# Designing a minibinder for an ArsR/SmtB family transcription factor

The target is a metalloregulator ArsR/SmtB family transcription factor from Ectobacillus ponti.

Target sequence: MMEEYYAAEIQYVEGADILKALGHPIRLHLVNLLLKEGKANVKTLHTKLDLPQSTVSLHLAKLRYHNLVKGTRSGLEMYYEIADERISKIIKSIG

Starting minibinder: MSDEEKVGELFVKIFKKDGVEDAEKHAEALLEYVKKQPEIYEAVKAVANGEEVSEDRLEEVYESIAEYLNKNGLDAADLGLYVVLFQ

Predicted structure:
């Protein structure tokens, strides 16, 4: 009983953290764009979103910190992509 | 150690985390950029001293520094800037 209660509470903490990380219009837009593009560098992302590169960099860093996005270096450029398979399902559910 | 020296070391840490060459030279240039913005500089000094800074203020600091980094050919999202400011 007590162990099952604590395990369920830990599960909700992780889910809440994921939802908090996604809970911003810019970050939802970024995630949707990355799902569409597969991979993209920050220059492509800020241009397509029509947002300052520094703003996109902040929100990418937040998504990376929570392991929802990962960066892969290719040559001199860093490319970003979705790192958590749940993101696609979440985005489909909200619409 | 003076507040300015602590901020300088904080900036060196950012560049070293991502293996940027000449981290100390970059940190010196960034320090001069930040010093021209009193509210940003005060917030960075607070971070360097282990003082609490609101999340909104840290995001302002991040975007100011990211603007400098991006203008100088560095990808702010690739660097340790977020970790250093938000840990």
């Amino acid at each position: 009983m007590m162990e099952e209660y604590y395990a369920a509470e830990i599960q909700y903490v992780e889910g809440a953290d994921i939802l908090k990380a996604l809970g911003h219009p810019i970050r939802l837009h970024l995630v949707n764009l990355l799902l569409k593009e597969g991979k993209a560098n920050v220059k492509t992302l800020h241009t397509k979103l029509d947002l300052p590169q520094s703003t996109v960099s902040l929100h990418l860093a937040k998504l990376r910190y929570h392991n929802l996005v990962k960066g892969t270096r290719s040559g001199l450029e860093m490319y970003y992509e979705i790192a958590d398979e749940r993101i696609s399902k979440i985005i489909k559910s909200i619409g | 150690m003076s507040d300015e020296e602590k901020v300088g070391e904080l900036f060196v840490k950012i560049f070293k985390k991502d293996g940027v060459e000449d981290a100390e030279k970059h940190a010196e240039a960034l320090l001069e950029y930040v010093k021209k913005q009193p509210e940003i500089y005060e917030a960075v000094k607070a971070v360097a001293n282990g003082e609490e800074v609101s999340e909104d203020r840290l995001e302002e600091v991040y975007e100011s520094i990211a603007e400098y980094l991006n203008k100088n050919g560095l990808d702010a999202a690739d660097l340790g800037l977020y970790v250093v400011l938000f840990q």

All structures and binding changes described here are computational predictions, not laboratory measurements.

## 1. Asp75→Trp

Each variant is compared with the template, the best design so far, which begins as the starting minibinder. Its loop residue Asp75 hydrogen-bonds to target Tyr80. Can a large aromatic ring do more here?

Predicted affinity is far lower, so the template stays. Trp75 lies against target Val42 and Gln53, and binder Asp78 takes over the bond to Tyr80. Binder Ala77, however, loses contact with target Ser57, suggesting that the bulky ring disturbs how the loop sits.

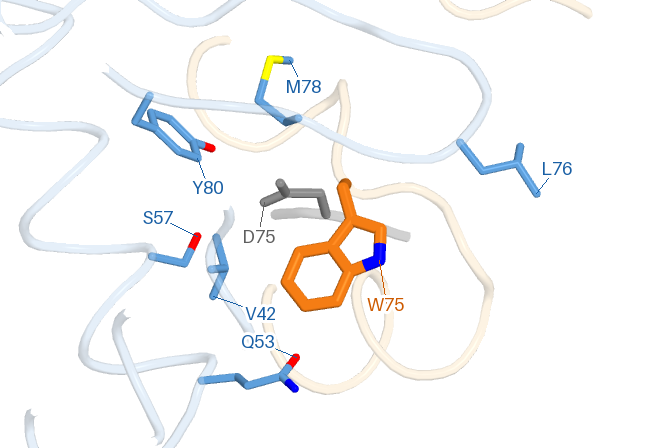
Asp75→Trp near target Val42, Gln53 and Tyr80, with the old side chain gray, the new one orange and target residues blue. Each close-up shows one of several predicted models, with close polar atoms joined by dashes; the description keeps to bonds found in a majority of the models.

## 2. Glu55→Asp/Glu59→Lys/Asp75→Tyr

Binder Glu55 and Glu59, in helix 4, form salt bridges with target Lys62, and Glu59 also touches target Leu58. What happens if one is shortened and the other reversed in charge, while Asp75, the partner of target Tyr80, becomes aromatic?

The variant scores far below the template and is dropped. No reliable binding arrangement emerges. Repulsion between the new lysine and target Lys62 is plausible, but any of the replacements could contribute.

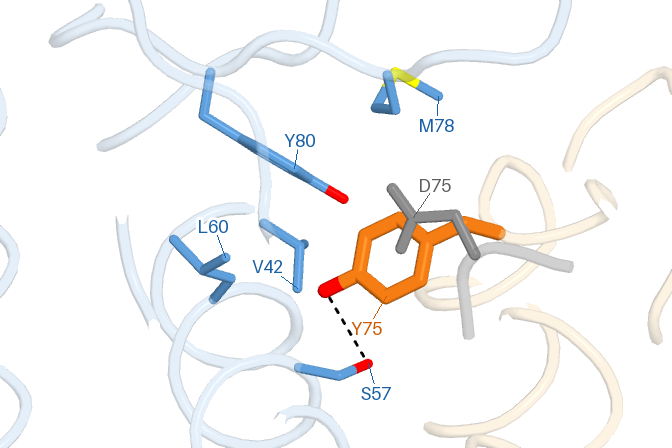
Asp75→Tyr beside target Val42, Ser57 and Tyr80.

## 3. Ile40→Ala/Tyr62→Lys/Val83→Glu

Binder Tyr62 rests on target Ser57, Leu58 and Ala61 and hydrogen-bonds to the Ser57 backbone. Binder Val83 grazes target Tyr65, while Ile40 makes no lasting contact. Does the interface accept two new charges and a smaller residue at 40?

The modelled interaction gets much weaker, and the variant is set aside with its placement uncertain. Lysine may suit the largely nonpolar patch poorly, though shrinking Ile40 could also loosen the binder's fold.

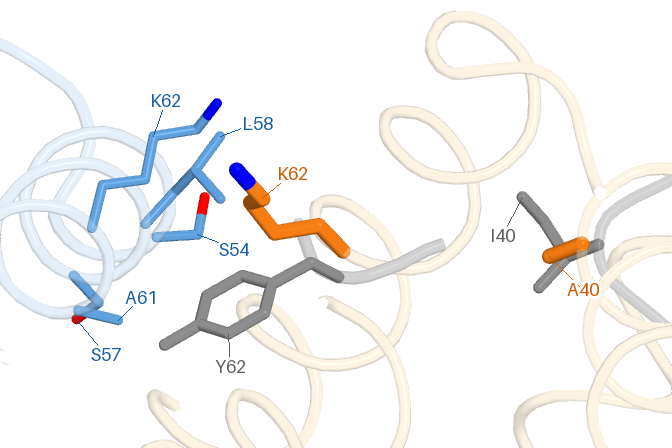
Tyr62→Lys and Ile40→Ala, superimposed on the template's pose, with target Ser57, Leu58 and Ala61.

## 4. Glu55→Lys

Binder Glu55 pairs with target Lys62. How much does its charge alone matter?

Predicted affinity is lower, and glutamate stays. Binder Lys55 puts a positive charge close to target Lys62, and binder Glu59 no longer lies against that residue. Trading attraction for repulsion probably outweighs new contacts elsewhere with target Arg64 and Tyr65.

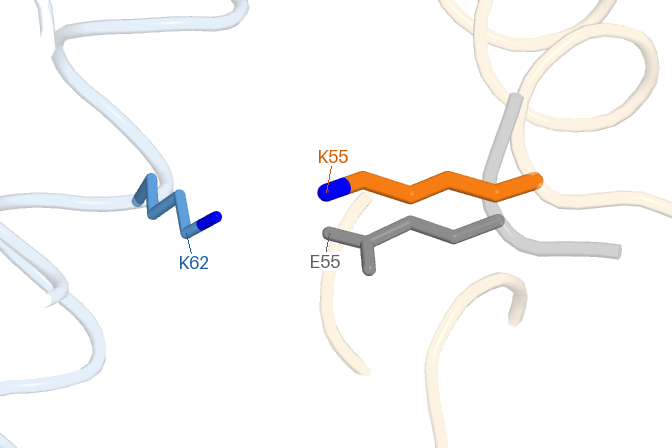
Glu55→Lys next to target Lys62.

## 5. Glu67→Arg

Binder Glu67, also in helix 4, only brushes target Ser54. What does a charge reversal do here?

The variant scores about level with the template, which is retained. Arg67 brushes Ser54 just as lightly. With no salt bridge to lose, this peripheral position seems fairly indifferent to charge.

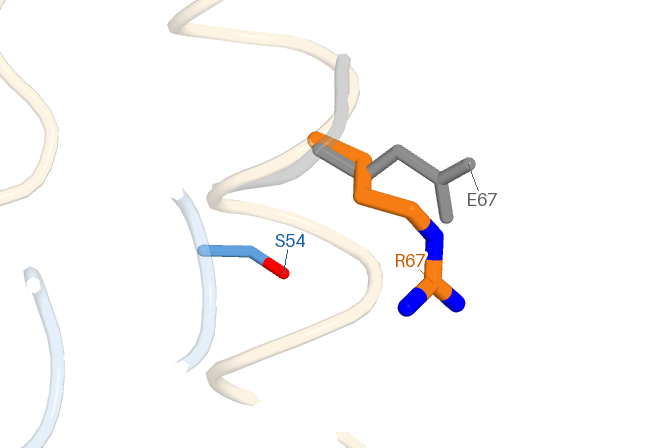
Glu67→Arg near target Ser54.

## 6. Ala77→Met/Asp78→Asn/Tyr82→Phe

In the binder's loop, Ala77 nestles against target Ser57, Leu60 and Tyr80, its backbone bonded to target Arg64, and Asp78 pairs with target Arg73. Binder Tyr82, in helix 5, covers target Leu58, Ala61, Lys62 and Tyr65. Would a less polar set serve better?

The modelled interaction is far weaker, so none is kept. The complex has no dependable geometry to inspect. Asparagine cannot form the salt bridge to Arg73, which may matter, but its effect cannot be separated from the others.

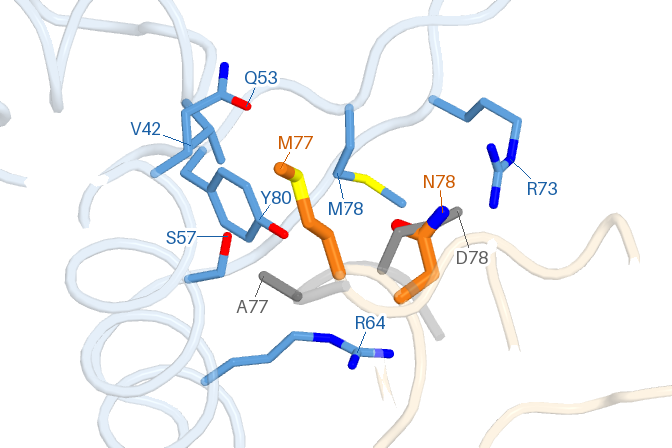
Ala77→Met and Asp78→Asn among target Ser57, Arg64, Arg73 and Tyr80.

## 7. Glu67→His/Ala77→Val/Asp78→Phe

Binder Glu67 skims target Ser54, Ala77 sits against target Tyr80 and its neighbours, and Asp78 meets target Arg73 and Met78. How does a more hydrophobic loop fare, with histidine at 67?

Predicted affinity falls far below the template's, and the variant is discarded. Its position on the target is unresolved. Since position 67 tolerates arginine, the loop replacements are the likelier cause, and again they remove the acid facing Arg73.

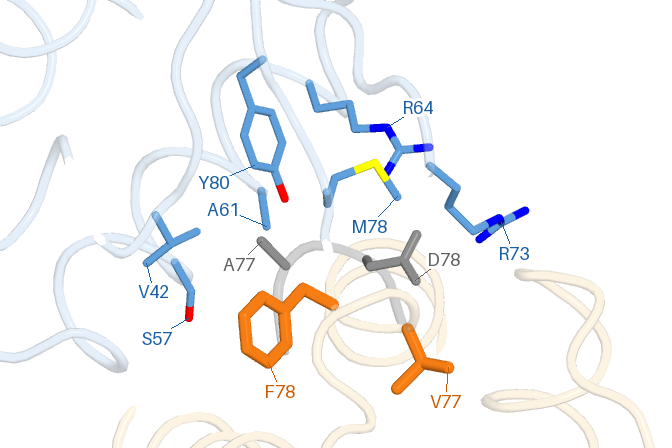
Asp78→Phe and Ala77→Val with target Arg64, Arg73, Met78 and Tyr80.

## 8. Tyr62→Phe

The ring of binder Tyr62 lies on target Ser57, Leu58 and Ala61, and the residue hydrogen-bonds to the Ser57 backbone. What is its hydroxyl worth?

The variant scores above the template and takes its place. Phe62 keeps the same packing partners without the hydrogen bond. The ring appears to be what counts, and the bond may not have repaid the cost of taking a hydroxyl out of water.

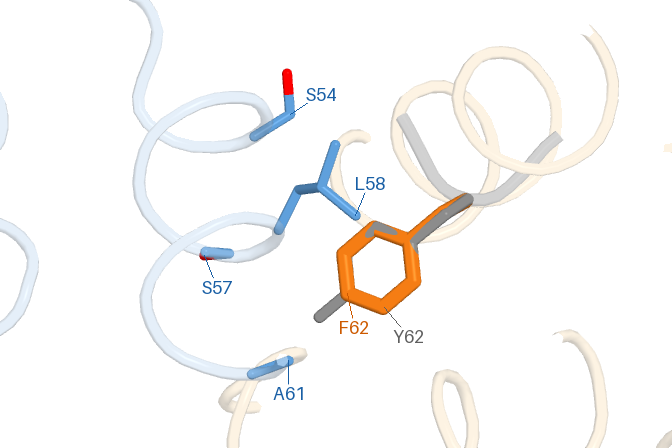
Tyr62→Phe against target Ser57, Leu58 and Ala61.

## 9. Glu59→Ile

Binder Glu59 both touches target Leu58 and pairs with target Lys62. Is a purely hydrophobic side chain a better match?

The modelled interaction gets weaker, so Glu59 remains. Isoleucine still reaches Leu58, but the salt bridge is gone, and binder Glu63 loses packing against target Thr55 and Leu58. Glutamate probably fits because its carbon stem serves the leucine while its charged tip serves the lysine.

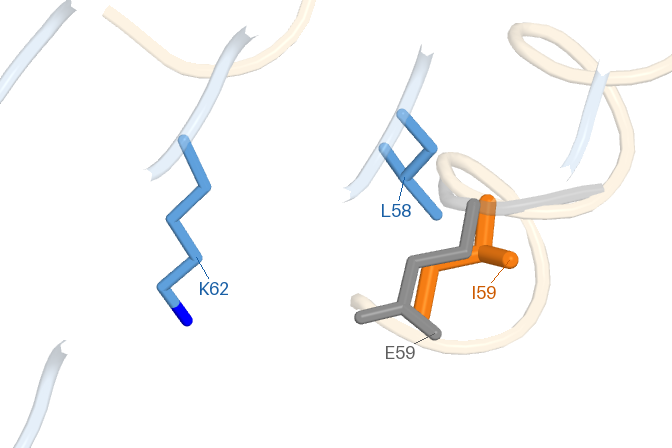
Glu59→Ile beside target Leu58 and Lys62.

## 10. Ala77→Glu

Binder Ala77 fits against target Ser57, Leu60 and Tyr80, with a backbone bond to target Arg64. Is there room for a longer, charged side chain?

Predicted affinity is higher, and this variant becomes the template. Glu77 lies along target Val42 and Met78, hydrogen-bonds to Ser57 and Tyr80, and keeps the backbone bond to Arg64 while adding one to Tyr80. Binder Asp75 switches from Tyr80 to a salt bridge with target Arg73. The gain likely comes from reaching polar partners that a methyl group cannot engage.

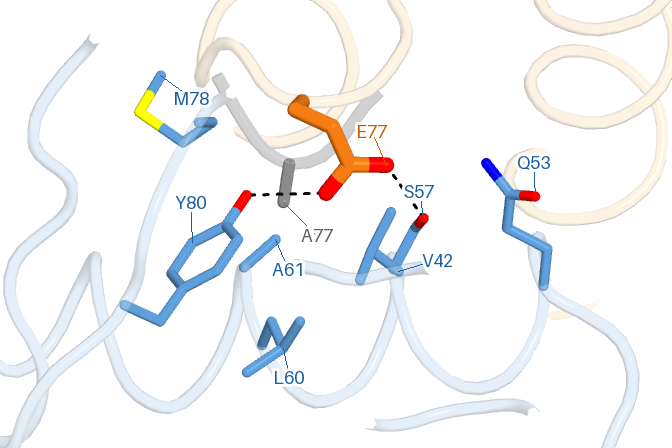
Ala77→Glu among target Val42, Ser57, Met78 and Tyr80.

## 11. Tyr82→Trp

Binder Tyr82 now contacts target Ala61, Lys62 and Tyr65. What does a larger ring bring?

This variant scores far below the template and is not kept. Trp82 adds contact with target Leu58, but binder Phe86 loses its own contact there, and binder Glu77 loses its backbone bond to target Tyr80. The larger ring may displace its neighbour and shift the loop.

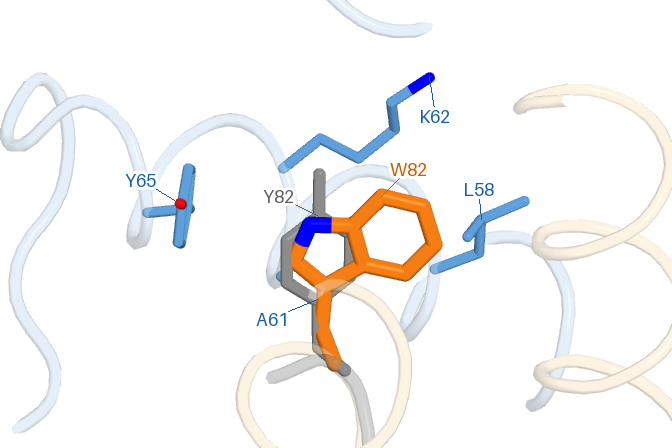
Tyr82→Trp against target Leu58, Ala61, Lys62 and Tyr65.

## 12. Glu63→Val/Ala66→Ile/Glu77→Ala

Binder Glu63 lies across target Ser54, Thr55 and Leu58, hydrogen-bonding to Thr55. Binder Ala66 meets target Ser54, and Glu77 bonds to target Ser57 and Tyr80. Can nonpolar side chains do these jobs?

The modelled interaction gets much weaker, leaving the template unchanged. Ile66 still meets Ser54, but Val63 hardly reaches it, Ala77 has no stable contact, and the loop's salt bridges to target Arg73 disappear. The damage seems to exceed simply undoing Ala77→Glu, so the helix replacements probably contribute.

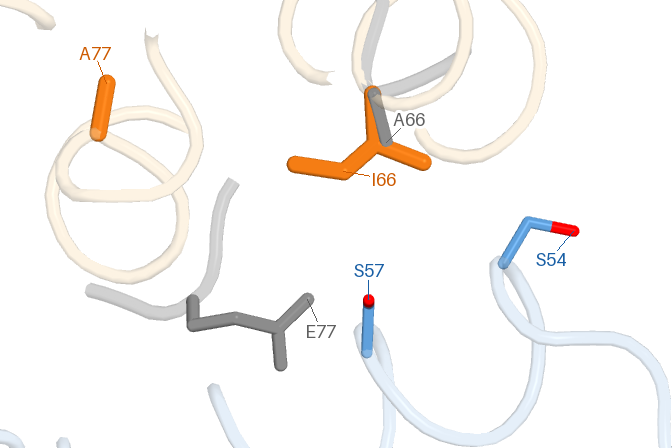
Glu77→Ala and Ala66→Ile near target Ser54 and Ser57, with the template superimposed on the variant's pose.

## 13. Glu59→Met/Glu63→Leu/Leu79→Met

Binder Glu59 and Glu63 flank target Leu58 and bond to target Lys62 and Thr55, respectively. Binder Leu79, in helix 5, touches target Ala61 and Arg64. Do longer hydrophobic side chains work at these sites?

Predicted affinity is much lower, and the replacements are left behind. No trustworthy complex is predicted. Losing the polar bonds of both glutamates is a reasonable explanation, consistent with Glu59→Ile, though Met79 is not tested alone.

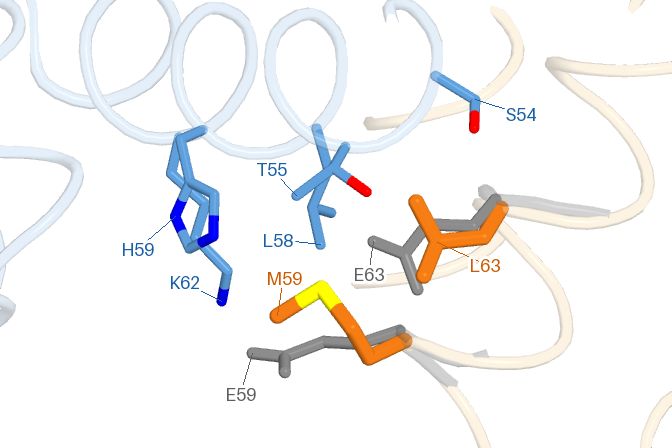
Glu63→Leu and Glu59→Met, superimposed on the template's pose, with target Thr55, Leu58 and Lys62.

## 14. Ala66→His/Asp78→Gln/Leu79→Phe

Binder Ala66 sits against target Ser54, Asp78 pairs with target Arg73, and Leu79 lies by target Ala61 and Arg64. What follows when all three grow?

The variant scores far below the template, which stands. Its binding geometry is too uncertain to interpret. Crowding by the rings or loss of the Asp78 charge could each be responsible.

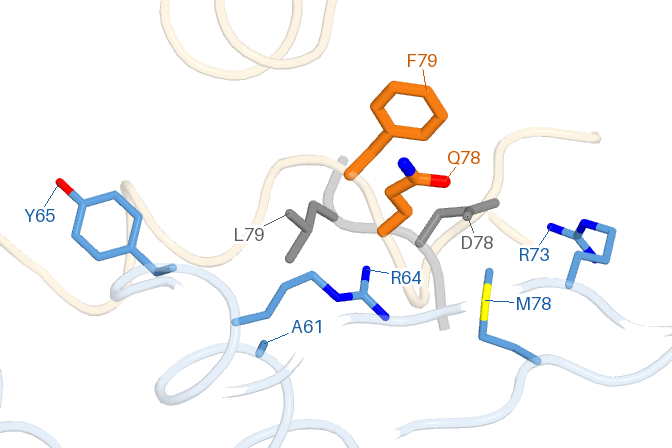
Asp78→Gln and Leu79→Phe near target Ala61, Arg64 and Arg73.

## 15. Gly8→Ala/Glu67→Asp/Leu79→Glu

Binder Gly8, in helix 1, has no lasting target contact, Glu67 grazes target Ser54, and Leu79 rests on target Ala61 and Arg64. How does this mix of distant and interface replacements fare?

The modelled interaction gets stronger, and all three enter the template. Ala8 stays off the interface, Asp67 still grazes Ser54, and Glu79 only skims Arg64, so the contacts do not explain the gain. Alanine may steady the helix, or Glu79 may benefit from the positive charge nearby, but neither effect is isolated.

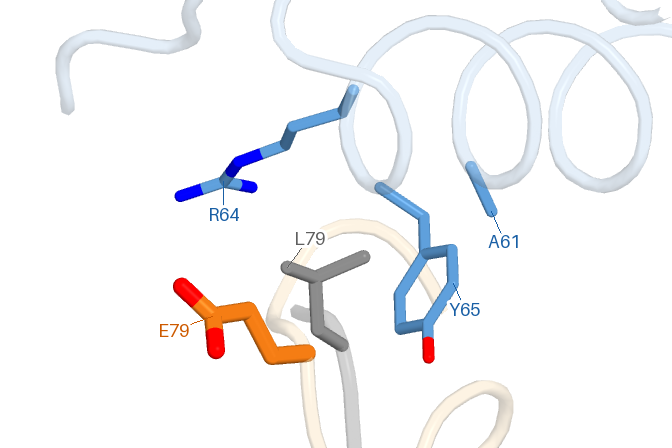
Leu79→Glu beside target Ala61, Arg64 and Tyr65.

## 16. Asn70→Ser

Binder Asn70, in helix 4, has only glancing contact with target Gln53 and Ser54. Does its size matter?

Predicted affinity drops sharply, so Asn70 stays. Ser70 still brushes Gln53, but the nearby loop rearranges. Binder Glu77 leaves target Val42 and Ser57 and pairs with target Arg73, which binder Asp75 releases. Asn70 may therefore help position the loop.

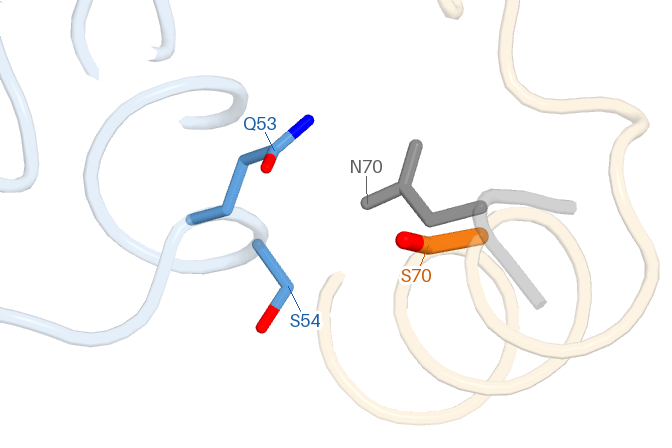
Asn70→Ser near target Gln53 and Ser54.

## 17. Glu63→Val/Asn70→Ser/Glu77→Ala

Binder Glu63 bonds to target Thr55, Asn70 skims target Gln53, and Glu77 bonds to target Ser57 and Tyr80. What happens when all three shrink together?

The variant scores far below the template and is not adopted. Val63 makes only faint contact, Ser70 stays marginal and Ala77 has no consistent partner. Binder Phe62 leaves target Ala61, and the salt bridges to target Arg73 vanish. The loop seems to lose its hold, although Asn70→Ser is already costly alone.

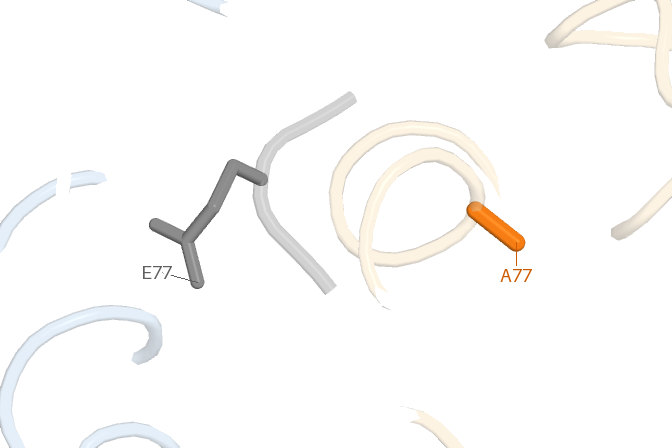
Glu77→Ala, with the template superimposed on the variant's pose and no target residue close enough to be drawn.

## The resulting design

The best design is variant 15, carrying Gly8→Ala/Tyr62→Phe/Glu67→Asp/Ala77→Glu/Leu79→Glu. Its predicted affinity is far higher than the starting minibinder's, and its interface is modelled with confidence.

Final sequence: MSDEEKVAELFVKIFKKDGVEDAEKHAEALLEYVKKQPEIYEAVKAVANGEEVSEDRLEEVFESIADYLNKNGLDAEDEGLYVVLFQ

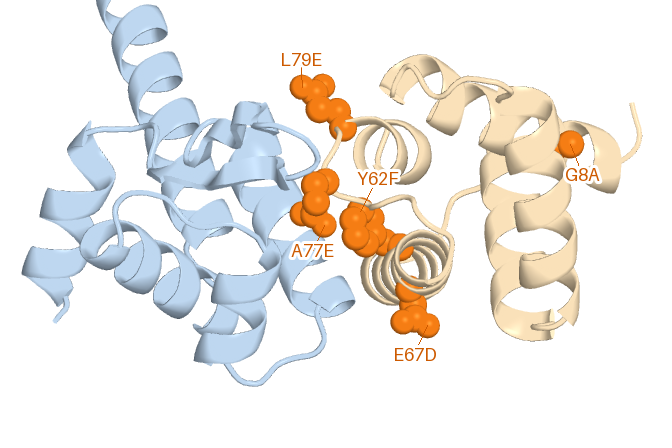
The final complex, with the target pale blue, the binder pale orange and side chains that differ from the start as orange spheres.

## What this target wants from a binder

The predictions favor an aromatic centre surrounded by acidic residues. Binder Phe62, Tyr82 and Phe86 cover the target helix around Leu58 and Ala61, with phenylalanine preferred to tyrosine at 62, and tyrosine to tryptophan at 82.

Along binder helix 4, the favored designs keep Glu55 and Glu59 facing target Lys62, Glu63 bonded to target Thr55, and a small Ala66 against target Ser54. In the loop, they use Glu77 to reach target Ser57 and Tyr80, and Asp75 and Asp78 to pair with target Arg73. Support for binder positions 63, 66 and 78 comes only from combined replacements. Binder position 67 appears permissive.

The predictions argue against positive charge near target Lys62, bulky rings at binder position 75, hydrophobic substitutes for the bonded acids, and shortening binder Asn70 to serine.